The most distinctive residue of this site is a small helical serine on which all three CDR loops of the binder converge. The target is a DUF3783 domain-containing protein from Eubacteriales, and the binder is a nanobody. Everything below, structures and rankings alike, is computed; no assay stands behind any of it.

Target sequence: MKETVLLFNIPLRESRLKIGKALLPLNVTVKAVESKYYMESIGYLAGYKEMPAAGGTYDGNELEGEMIVMAGIHSAKVDLVLAALRKAGIPKSCLKAILTDTNRFWSAPRLYEELKKEHDTMSGI
Starting nanobody sequence: QVQLVESGGGLVQAGGSLRLSCAASGSTSSIYDMGWYRQAPGKQRDFLAVIDNGGGTDYADSVKGRFTISRDNAKNTAYLQMNSLKVEDTAVYYCAARLVYLLDPYYWGQGTQVTVSS

Numbering is sequential along each chain, so the CDR positions don't follow an antibody scheme. The serine is the target's S75. In the starting model, the binder's D33 (CDR1) hydrogen-bonds to it, V50 (CDR2) rests against it, and R98 (CDR3) hydrogen-bonds to its backbone while forming a salt bridge with the target's D79. The rest of CDR3 runs along a mostly hydrophobic surface: strand residues M70 and K96 to I98, plus helix residues such as V78, L115 and M122. Each variant below is compared with the parent sequence, meaning the best design up to that point.

### Variant 1: V100→G + L102→D

This pair ranks lower than the parent sequence in the predictions, so the parent stays. Both positions are in CDR3. In the parent, V100 shares a backbone-to-backbone hydrogen bond with the target's I98 and touches T100, while L102 sits among M70, V78, K96, A97 and I98. The variant has no reliable modelled placement, so its new contacts can't be read. A likely reason is the loss of two hydrophobic side chains, one replaced by a charge, but the pair can't be separated.

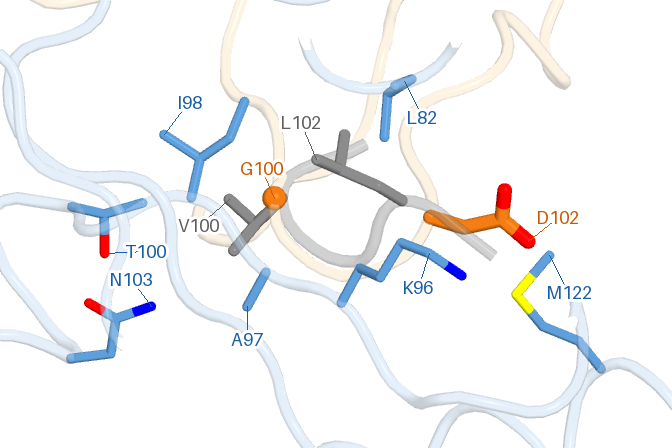
Close-up of V100→G and L102→D near the target's K96, I98 and T100, with the old side chains gray, the new ones orange and the target's residues blue. Only one of the repeated predictions is pictured each time, with dashes for its possible hydrogen bonds; the description keeps to bonds found in a majority of the models.

### Variant 2: Y32→M + L103→I

This variant is a poorer predicted binder, and neither substitution is kept. Y32, in CDR1, lies against the target's I98; L103, in CDR3, touches L95, H119 and M122. Both replacements are still hydrophobic, so polarity is not the obvious culprit. The changes in shape, including the loss of an aromatic ring, may matter, but without a dependable model of the complex the contacts can't settle it.

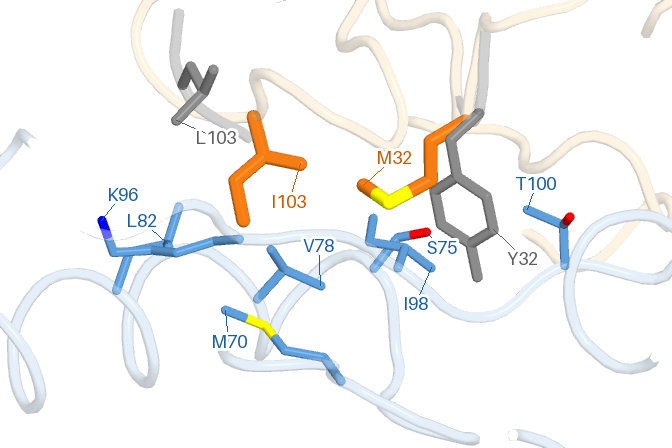
Close-up of Y32→M and L103→I, with the variant laid onto the earlier design's pose, near the target's M70, I98 and T100.

### Variant 3: G56→S + D104→N

Together these substitutions are predicted to be helpful, and both carry forward into a new parent sequence. G56, in CDR2, has no steady contact with the target, and neither does S56. D104, in CDR3, touches the target's M122, and N104 does the same. The contacts therefore don't explain the gain. One possibility is that a neutral asparagine sits more comfortably than a charged aspartate beside a hydrophobic methionine.

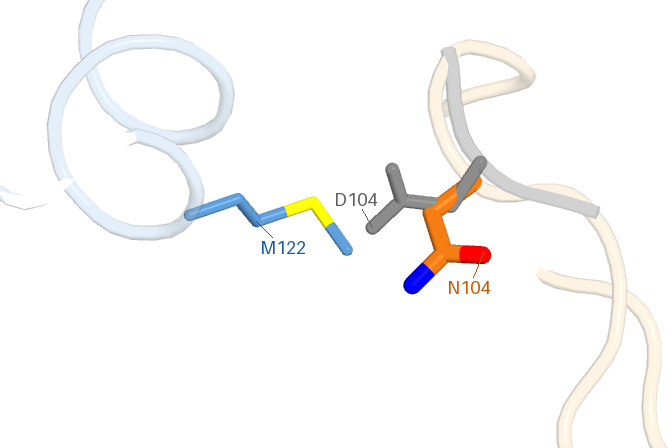
Close-up of D104→N beside the target's M122.

### Variant 4: L99→R + V100→I + L103→P

This triple CDR3 variant ranks far lower in the predictions, and the parent sequence stands. Beforehand, L99 only grazes the target's I98, V100 keeps its backbone hydrogen bond to I98 and its contact with T100, and L103 rests on H119. The variant's interface isn't modelled with any certainty. With three substitutions made at once, the contacts can't say which one does the damage.

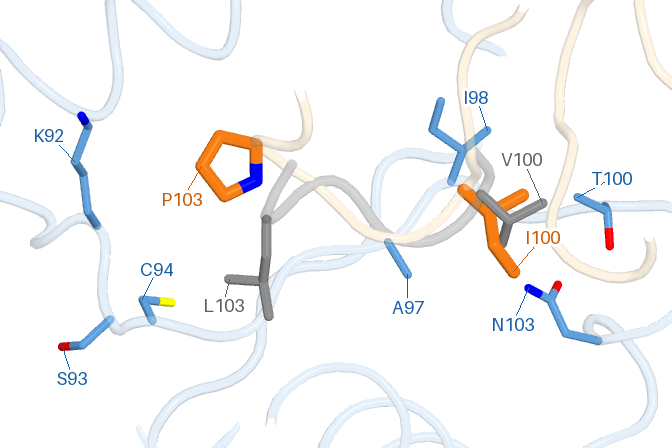
Close-up of V100→I and L103→P near the target's K92, I98, T100 and N103.

### Variant 5: V100→I + N104→G

The pair is predicted to be harmless, ranking about level with the parent sequence, which is kept. I100 preserves both the backbone hydrogen bond to the target's I98 and the contact with T100, as might be expected of a hydrophobic side chain only slightly larger than valine. G104 has no side chain to reach M122, and D58 in CDR2 also loses its contact with A76. Y101 gains one with E114.

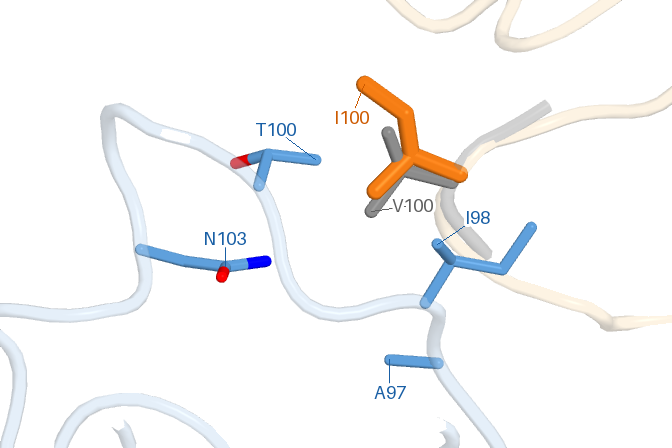
Close-up of V100→I near the target's A97, I98, T100 and N103.

### Variant 6: D33→M

This single CDR1 substitution is predicted to be severely damaging, and it is dropped. D33 hydrogen-bonds to the target's S75, the serine at the centre of the site. Methionine is hydrophobic and can't replace an aspartate in that role, which probably accounts for much of the loss. The model can't place the variant securely, so the new contacts are unknown, but no second edit clouds the result.

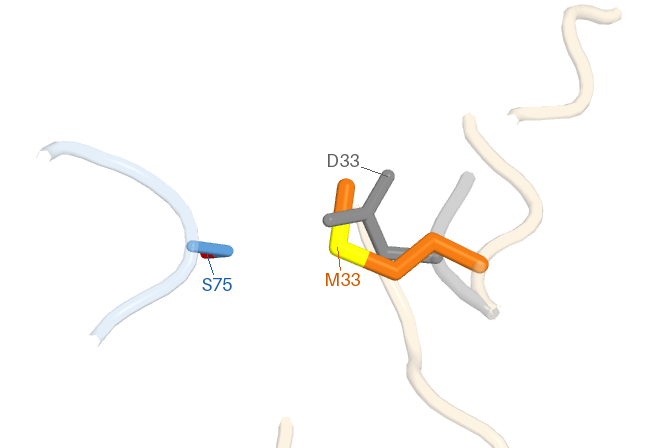
Close-up of D33→M beside the target's S75.

### Variant 7: V50→Q + L103→K

This variant ranks lower in the predictions, and the parent sequence remains. Q50, in CDR2, still touches the target's S75, and K103, in CDR3, still touches H119. Elsewhere, L102 gains V78 while D58 loses A76. Such small shifts don't explain the result well. Both new side chains are more polar than the old ones, so the cost of partly burying them is a reasonable guess.

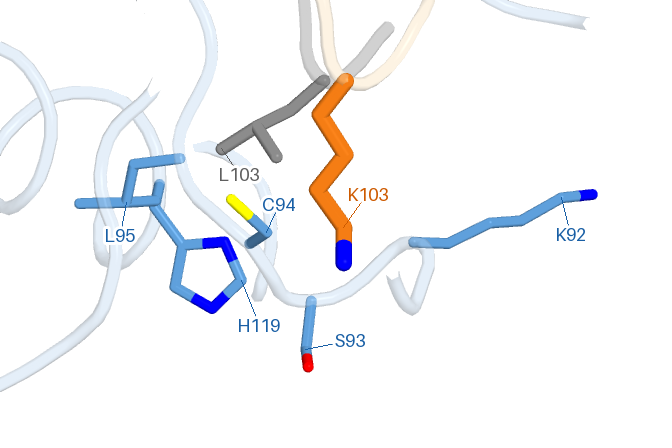
Close-up of L103→K near the target's K92, L95 and H119.

### Variant 8: D58→E + L103→P + P105→L

This triple is a better predicted binder, and all three substitutions join the parent sequence. In CDR2, E58 keeps the contact with the target's A76. In CDR3, P103 leaves H119 and settles against M70, K96 and I98, while L105 reaches M122, where P105 had no steady contact. L99 also gains M122, and Y101 gains A97 and L111. R98 loses its hydrogen bond to the backbone of S75. The wider hydrophobic contact plausibly outweighs that, though no single substitution can claim the credit.

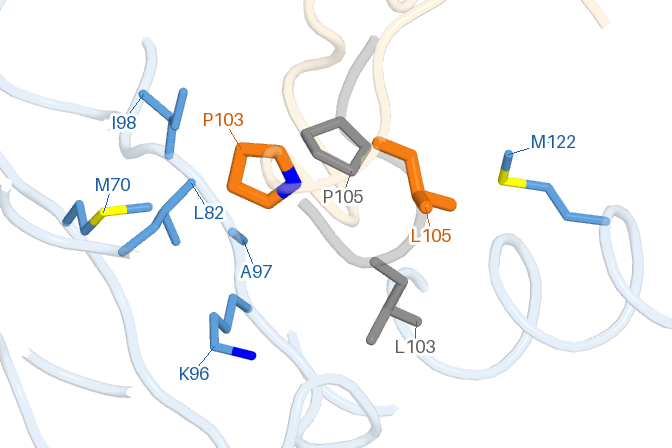
Close-up of L103→P and P105→L, with the old binder laid onto the new pose, near the target's M70, K96, I98 and M122.

### Variant 9: D33→G + V100→T

The pair is predicted to be strongly harmful, and it is not kept. T100 of the binder retains the backbone hydrogen bond to the target's I98 and the contact with the target's own T100. G33, having no side chain, loses S75 altogether. D52 picks up a hydrogen bond to S75, and Y101 trades A97, L111 and E114 for W106. Losing the aspartate is a likely contributor, but the threonine's added polarity can't be excluded.

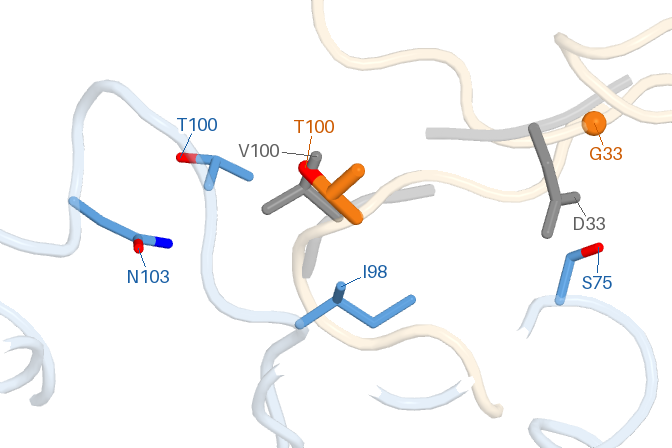
Close-up of D33→G and V100→T near the target's S75, I98, T100 and N103.

### Variant 10: P103→L

Putting leucine back at this CDR3 position ranks far lower in the predictions, so P103 stays. The contacts don't explain why. L103 touches M70, L82, K96, A97 and I98 of the target, more than P103 does, and R98 regains its hydrogen bond to the backbone of S75. On the other side, D33 loses its contact with S75, and L102 its backbone-to-backbone hydrogen bond with K96. Proline's stiffness may help hold the loop in shape, but that is only an inference.

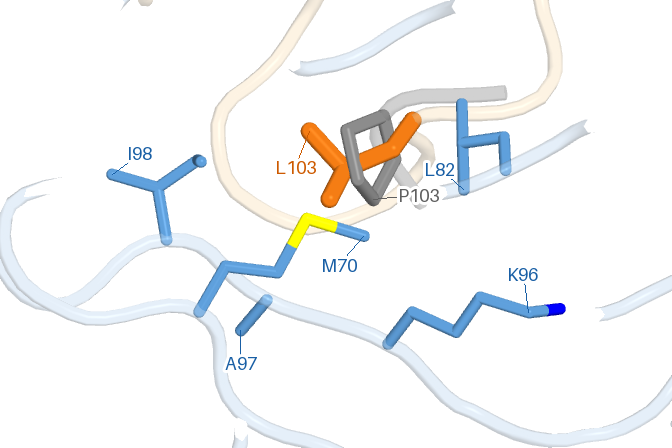
Close-up of P103→L near the target's M70, L82, K96, A97 and I98.

### Variant 11: L99→R

This CDR3 substitution is predicted to be advantageous, and R99 enters the parent sequence. Like L99 before it, R99 touches the target's M122. Around it, Y101 gains a hydrogen bond to N103 and L102 gains a contact with E118, while L105 lets go of M122. The interface is rearranged rather than plainly enlarged, so the contacts give only a partial account of the gain.

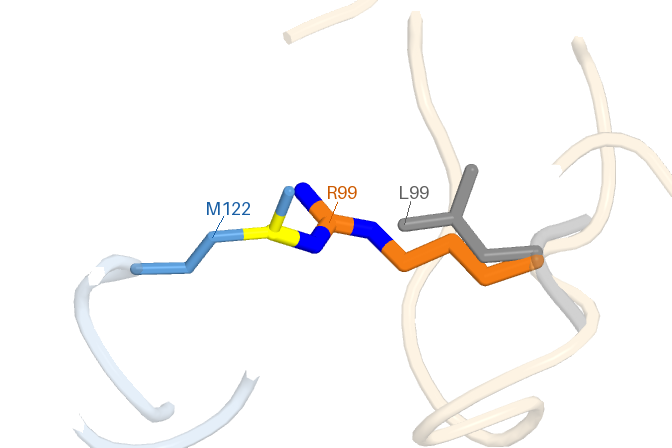
Close-up of L99→R beside the target's M122.

### Variant 12: R99→L + V100→W

This variant ranks higher in the predictions, and both substitutions are kept, returning position 99 to its original leucine. L99 now has no steady contact with the target. W100 holds the backbone hydrogen bond to I98 and reaches A97, T100, W106, L111 and L115. E58 gains hydrogen bonds to the backbone of S75 and A76, and Y101 exchanges its hydrogen bond to N103 for one to E118. A large aromatic side chain covering a hydrophobic patch is the likeliest source of the gain, though the two edits came together.

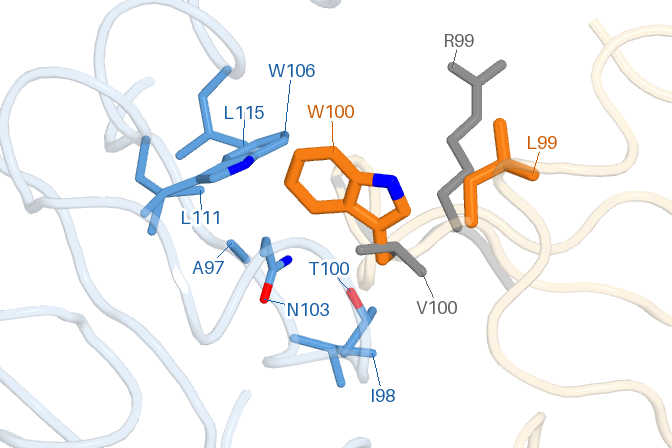
Close-up of R99→L and V100→W near the target's A97, I98, W106, L111 and L115.

### Variant 13: D33→M + W100→I

This pair is a far poorer predicted binder, and the parent sequence is unchanged. M33 still touches the target's S75 but has no hydrogen bond to it. I100 keeps the backbone bond to I98 and the contact with T100, yet loses A97, W106, L111 and L115. Y101 recovers A97 and L111, but E58 loses its hydrogen bonds to S75 and A76. Both the missing polar contact and the smaller side chain probably count, in unknown proportion.

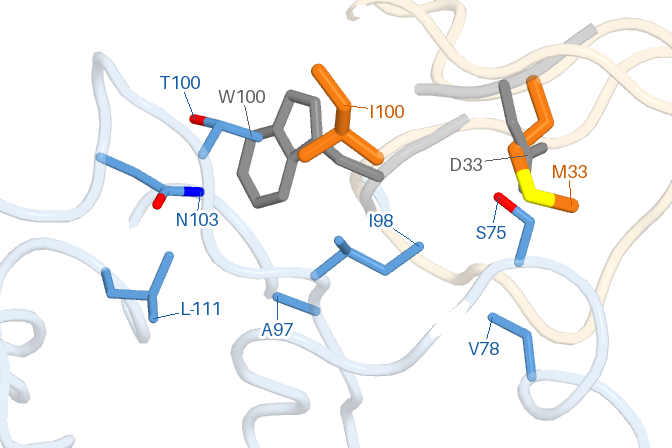
Close-up of D33→M and W100→I near the target's S75, I98, T100 and L111.

### Variant 14: L99→R

Here the substitution is predicted to be harmful, and L99 is retained. That reverses the ranking the same swap earned when V100 was its neighbor. R99 again touches the target's M122, E58 gains a hydrogen bond to H74, and L102 gains a backbone one with K96. Meanwhile P103 loses M70 and N104 loses L82. The contacts don't settle the matter; the effect of arginine seems to depend on the surrounding loop.

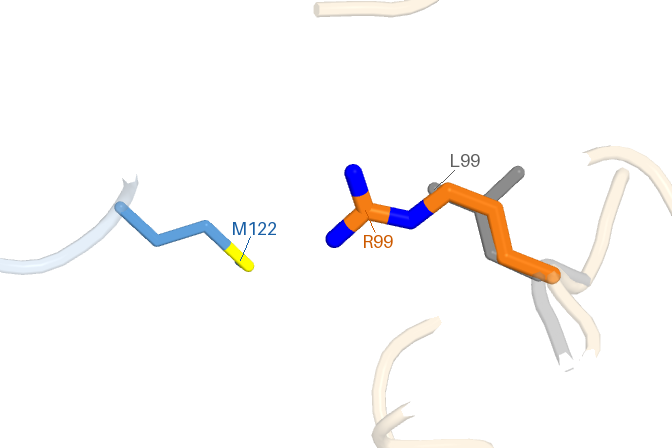
Close-up of L99→R beside the target's M122, with tryptophan at binder position 100.

### Variant 15: N53→P + Y106→W

The pair is predicted to be helpful, and both substitutions carry forward. N53, in CDR2, only skims the target's T100, and P53 has no steady contact. Y106, in CDR3, hydrogen-bonds to D79, whereas the binder's W106 merely brushes it. Direct contacts have shrunk, so they don't explain the improvement, and the cause stays open.

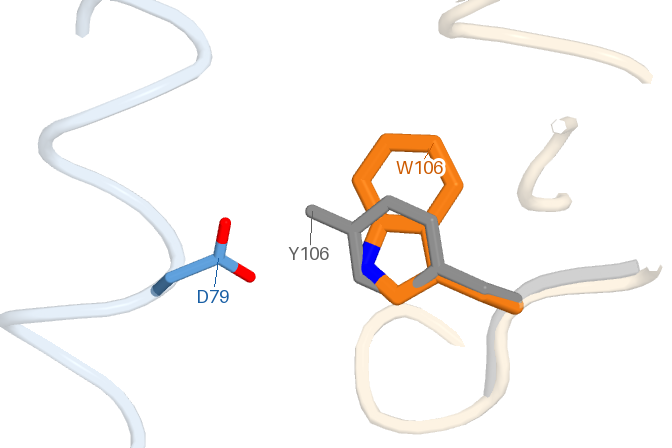
Close-up of Y106→W beside the target's D79.

### Variant 16: R98→A + Y107→D

This CDR3 pair is predicted to be severely damaging, and it is rejected. R98 forms a salt bridge with the target's D79, hydrogen-bonds to the backbone of S75 and lies against V78. Alanine is too short and uncharged to do any of that. Y107 has only a marginal contact with M122, so the arginine is the likelier loss, although the variant isn't confidently modelled and the two edits weren't separated.

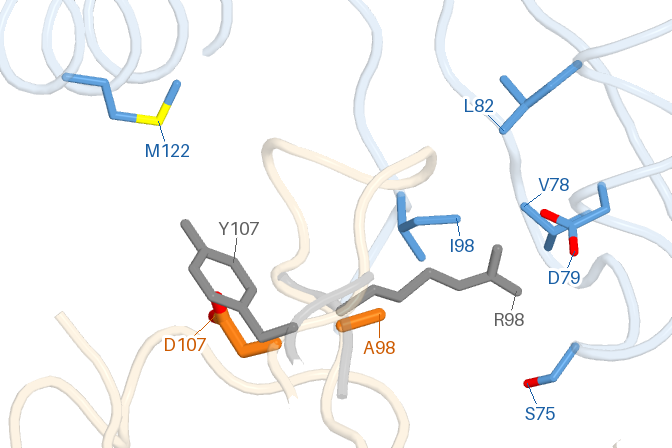
Close-up of R98→A and Y107→D near the target's S75, V78, D79 and M122.

### Variant 17: W100→G + L102→D + W106→Y

This triple ranks far lower in the predictions, leaving the parent sequence in place. G100 keeps only the backbone hydrogen bond to the target's I98, giving up every side-chain contact of W100. D102 loses M122 and just grazes K96, and Y106 has no steady contact. Hydrogen bonds from E58 and R98 to the backbone of S75, and from Y101 to E118, vanish too. Stripping hydrophobic bulk from CDR3 is a plausible cause, with the shares unresolved.

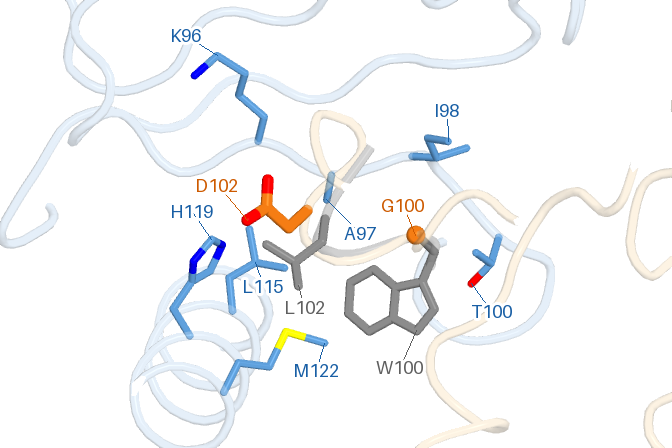
Close-up of W100→G and L102→D near the target's K96, I98, L115 and M122.

### Variant 18: D33→S + D52→I + Y101→L

This variant is predicted to be strongly harmful and is not adopted. S33 has no steady contact with the target's S75, and I52 only skims it, as D52 did. L101 still touches E118 but can't hydrogen-bond to it through its side chain as Y101 does. R98 also loses its hydrogen bond to the backbone of S75. Fewer polar links would fit the result, though three edits share it.

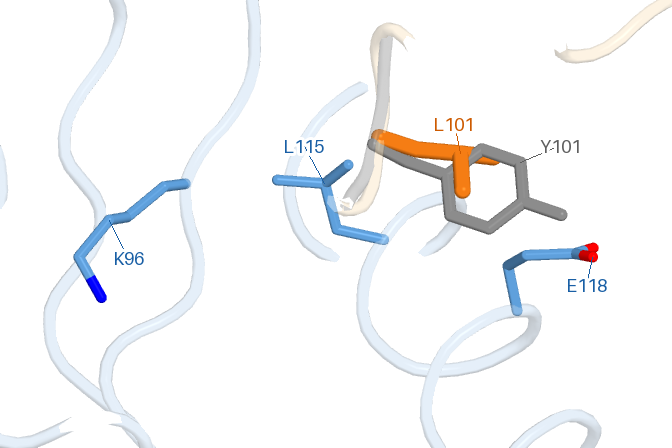
Close-up of Y101→L near the target's K96, L115 and E118.

### The best design and what this target wants

The parent sequence after variant 15 is the overall best, and it ranks far higher than the starting design in the predictions. It carries N53→P, G56→S, D58→E, V100→W, L103→P, D104→N, P105→L and Y106→W.

Final nanobody sequence: QVQLVESGGGLVQAGGSLRLSCAASGSTSSIYDMGWYRQAPGKQRDFLAVIDPGGSTEYADSVKGRFTISRDNAKNTAYLQMNSLKVEDTAVYYCAARLWYLPNLWYWGQGTQVTVSS

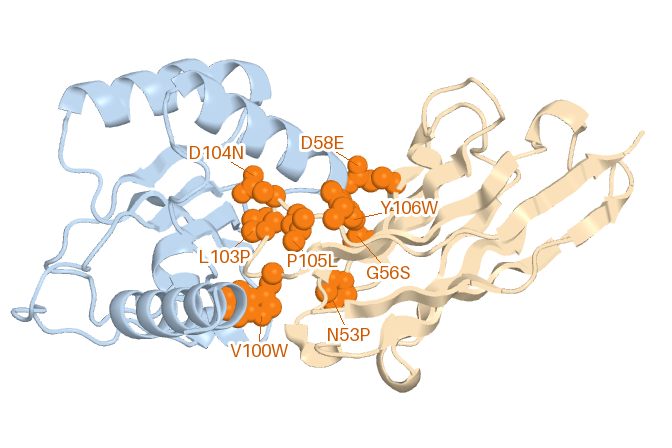
The whole final complex, with the target pale blue, the binder pale orange and the side chains that differ from the start shown as orange spheres.

The predictions favor a polar anchor around the target's S75 and D79, with hydrophobic cover beside it.

At binder position 33, keep aspartate. Methionine alone ranks far lower, and the variants containing glycine or serine do too, though those had companions. At position 98, keep a long, positively charged side chain for D79 and the backbone of S75; the evidence is one paired variant. Glutamate at 58 suits the S75 and A76 backbone in the final model, but its own effect was never isolated.

At position 100, a large aromatic looks best, since it can cover A97, W106, L111 and L115. Isoleucine was tolerated in place of valine, but the variant replacing tryptophan with it also lost D33. Glycine appears only in lower-ranked combinations, as does aspartate at 102, where a hydrophobic residue seems the safer choice. At 103, proline is favored over leucine in the later background, for reasons the contacts don't show. Tyrosine at 101 offers a hydrogen bond to E118 that leucine can't.

Avoid removing the charges at 33 and 98, or placing new ones in the hydrophobic stretch of CDR3. Treat position 99 with care: arginine there ranks higher beside V100 and lower beside W100, so retest it whenever its neighbors change.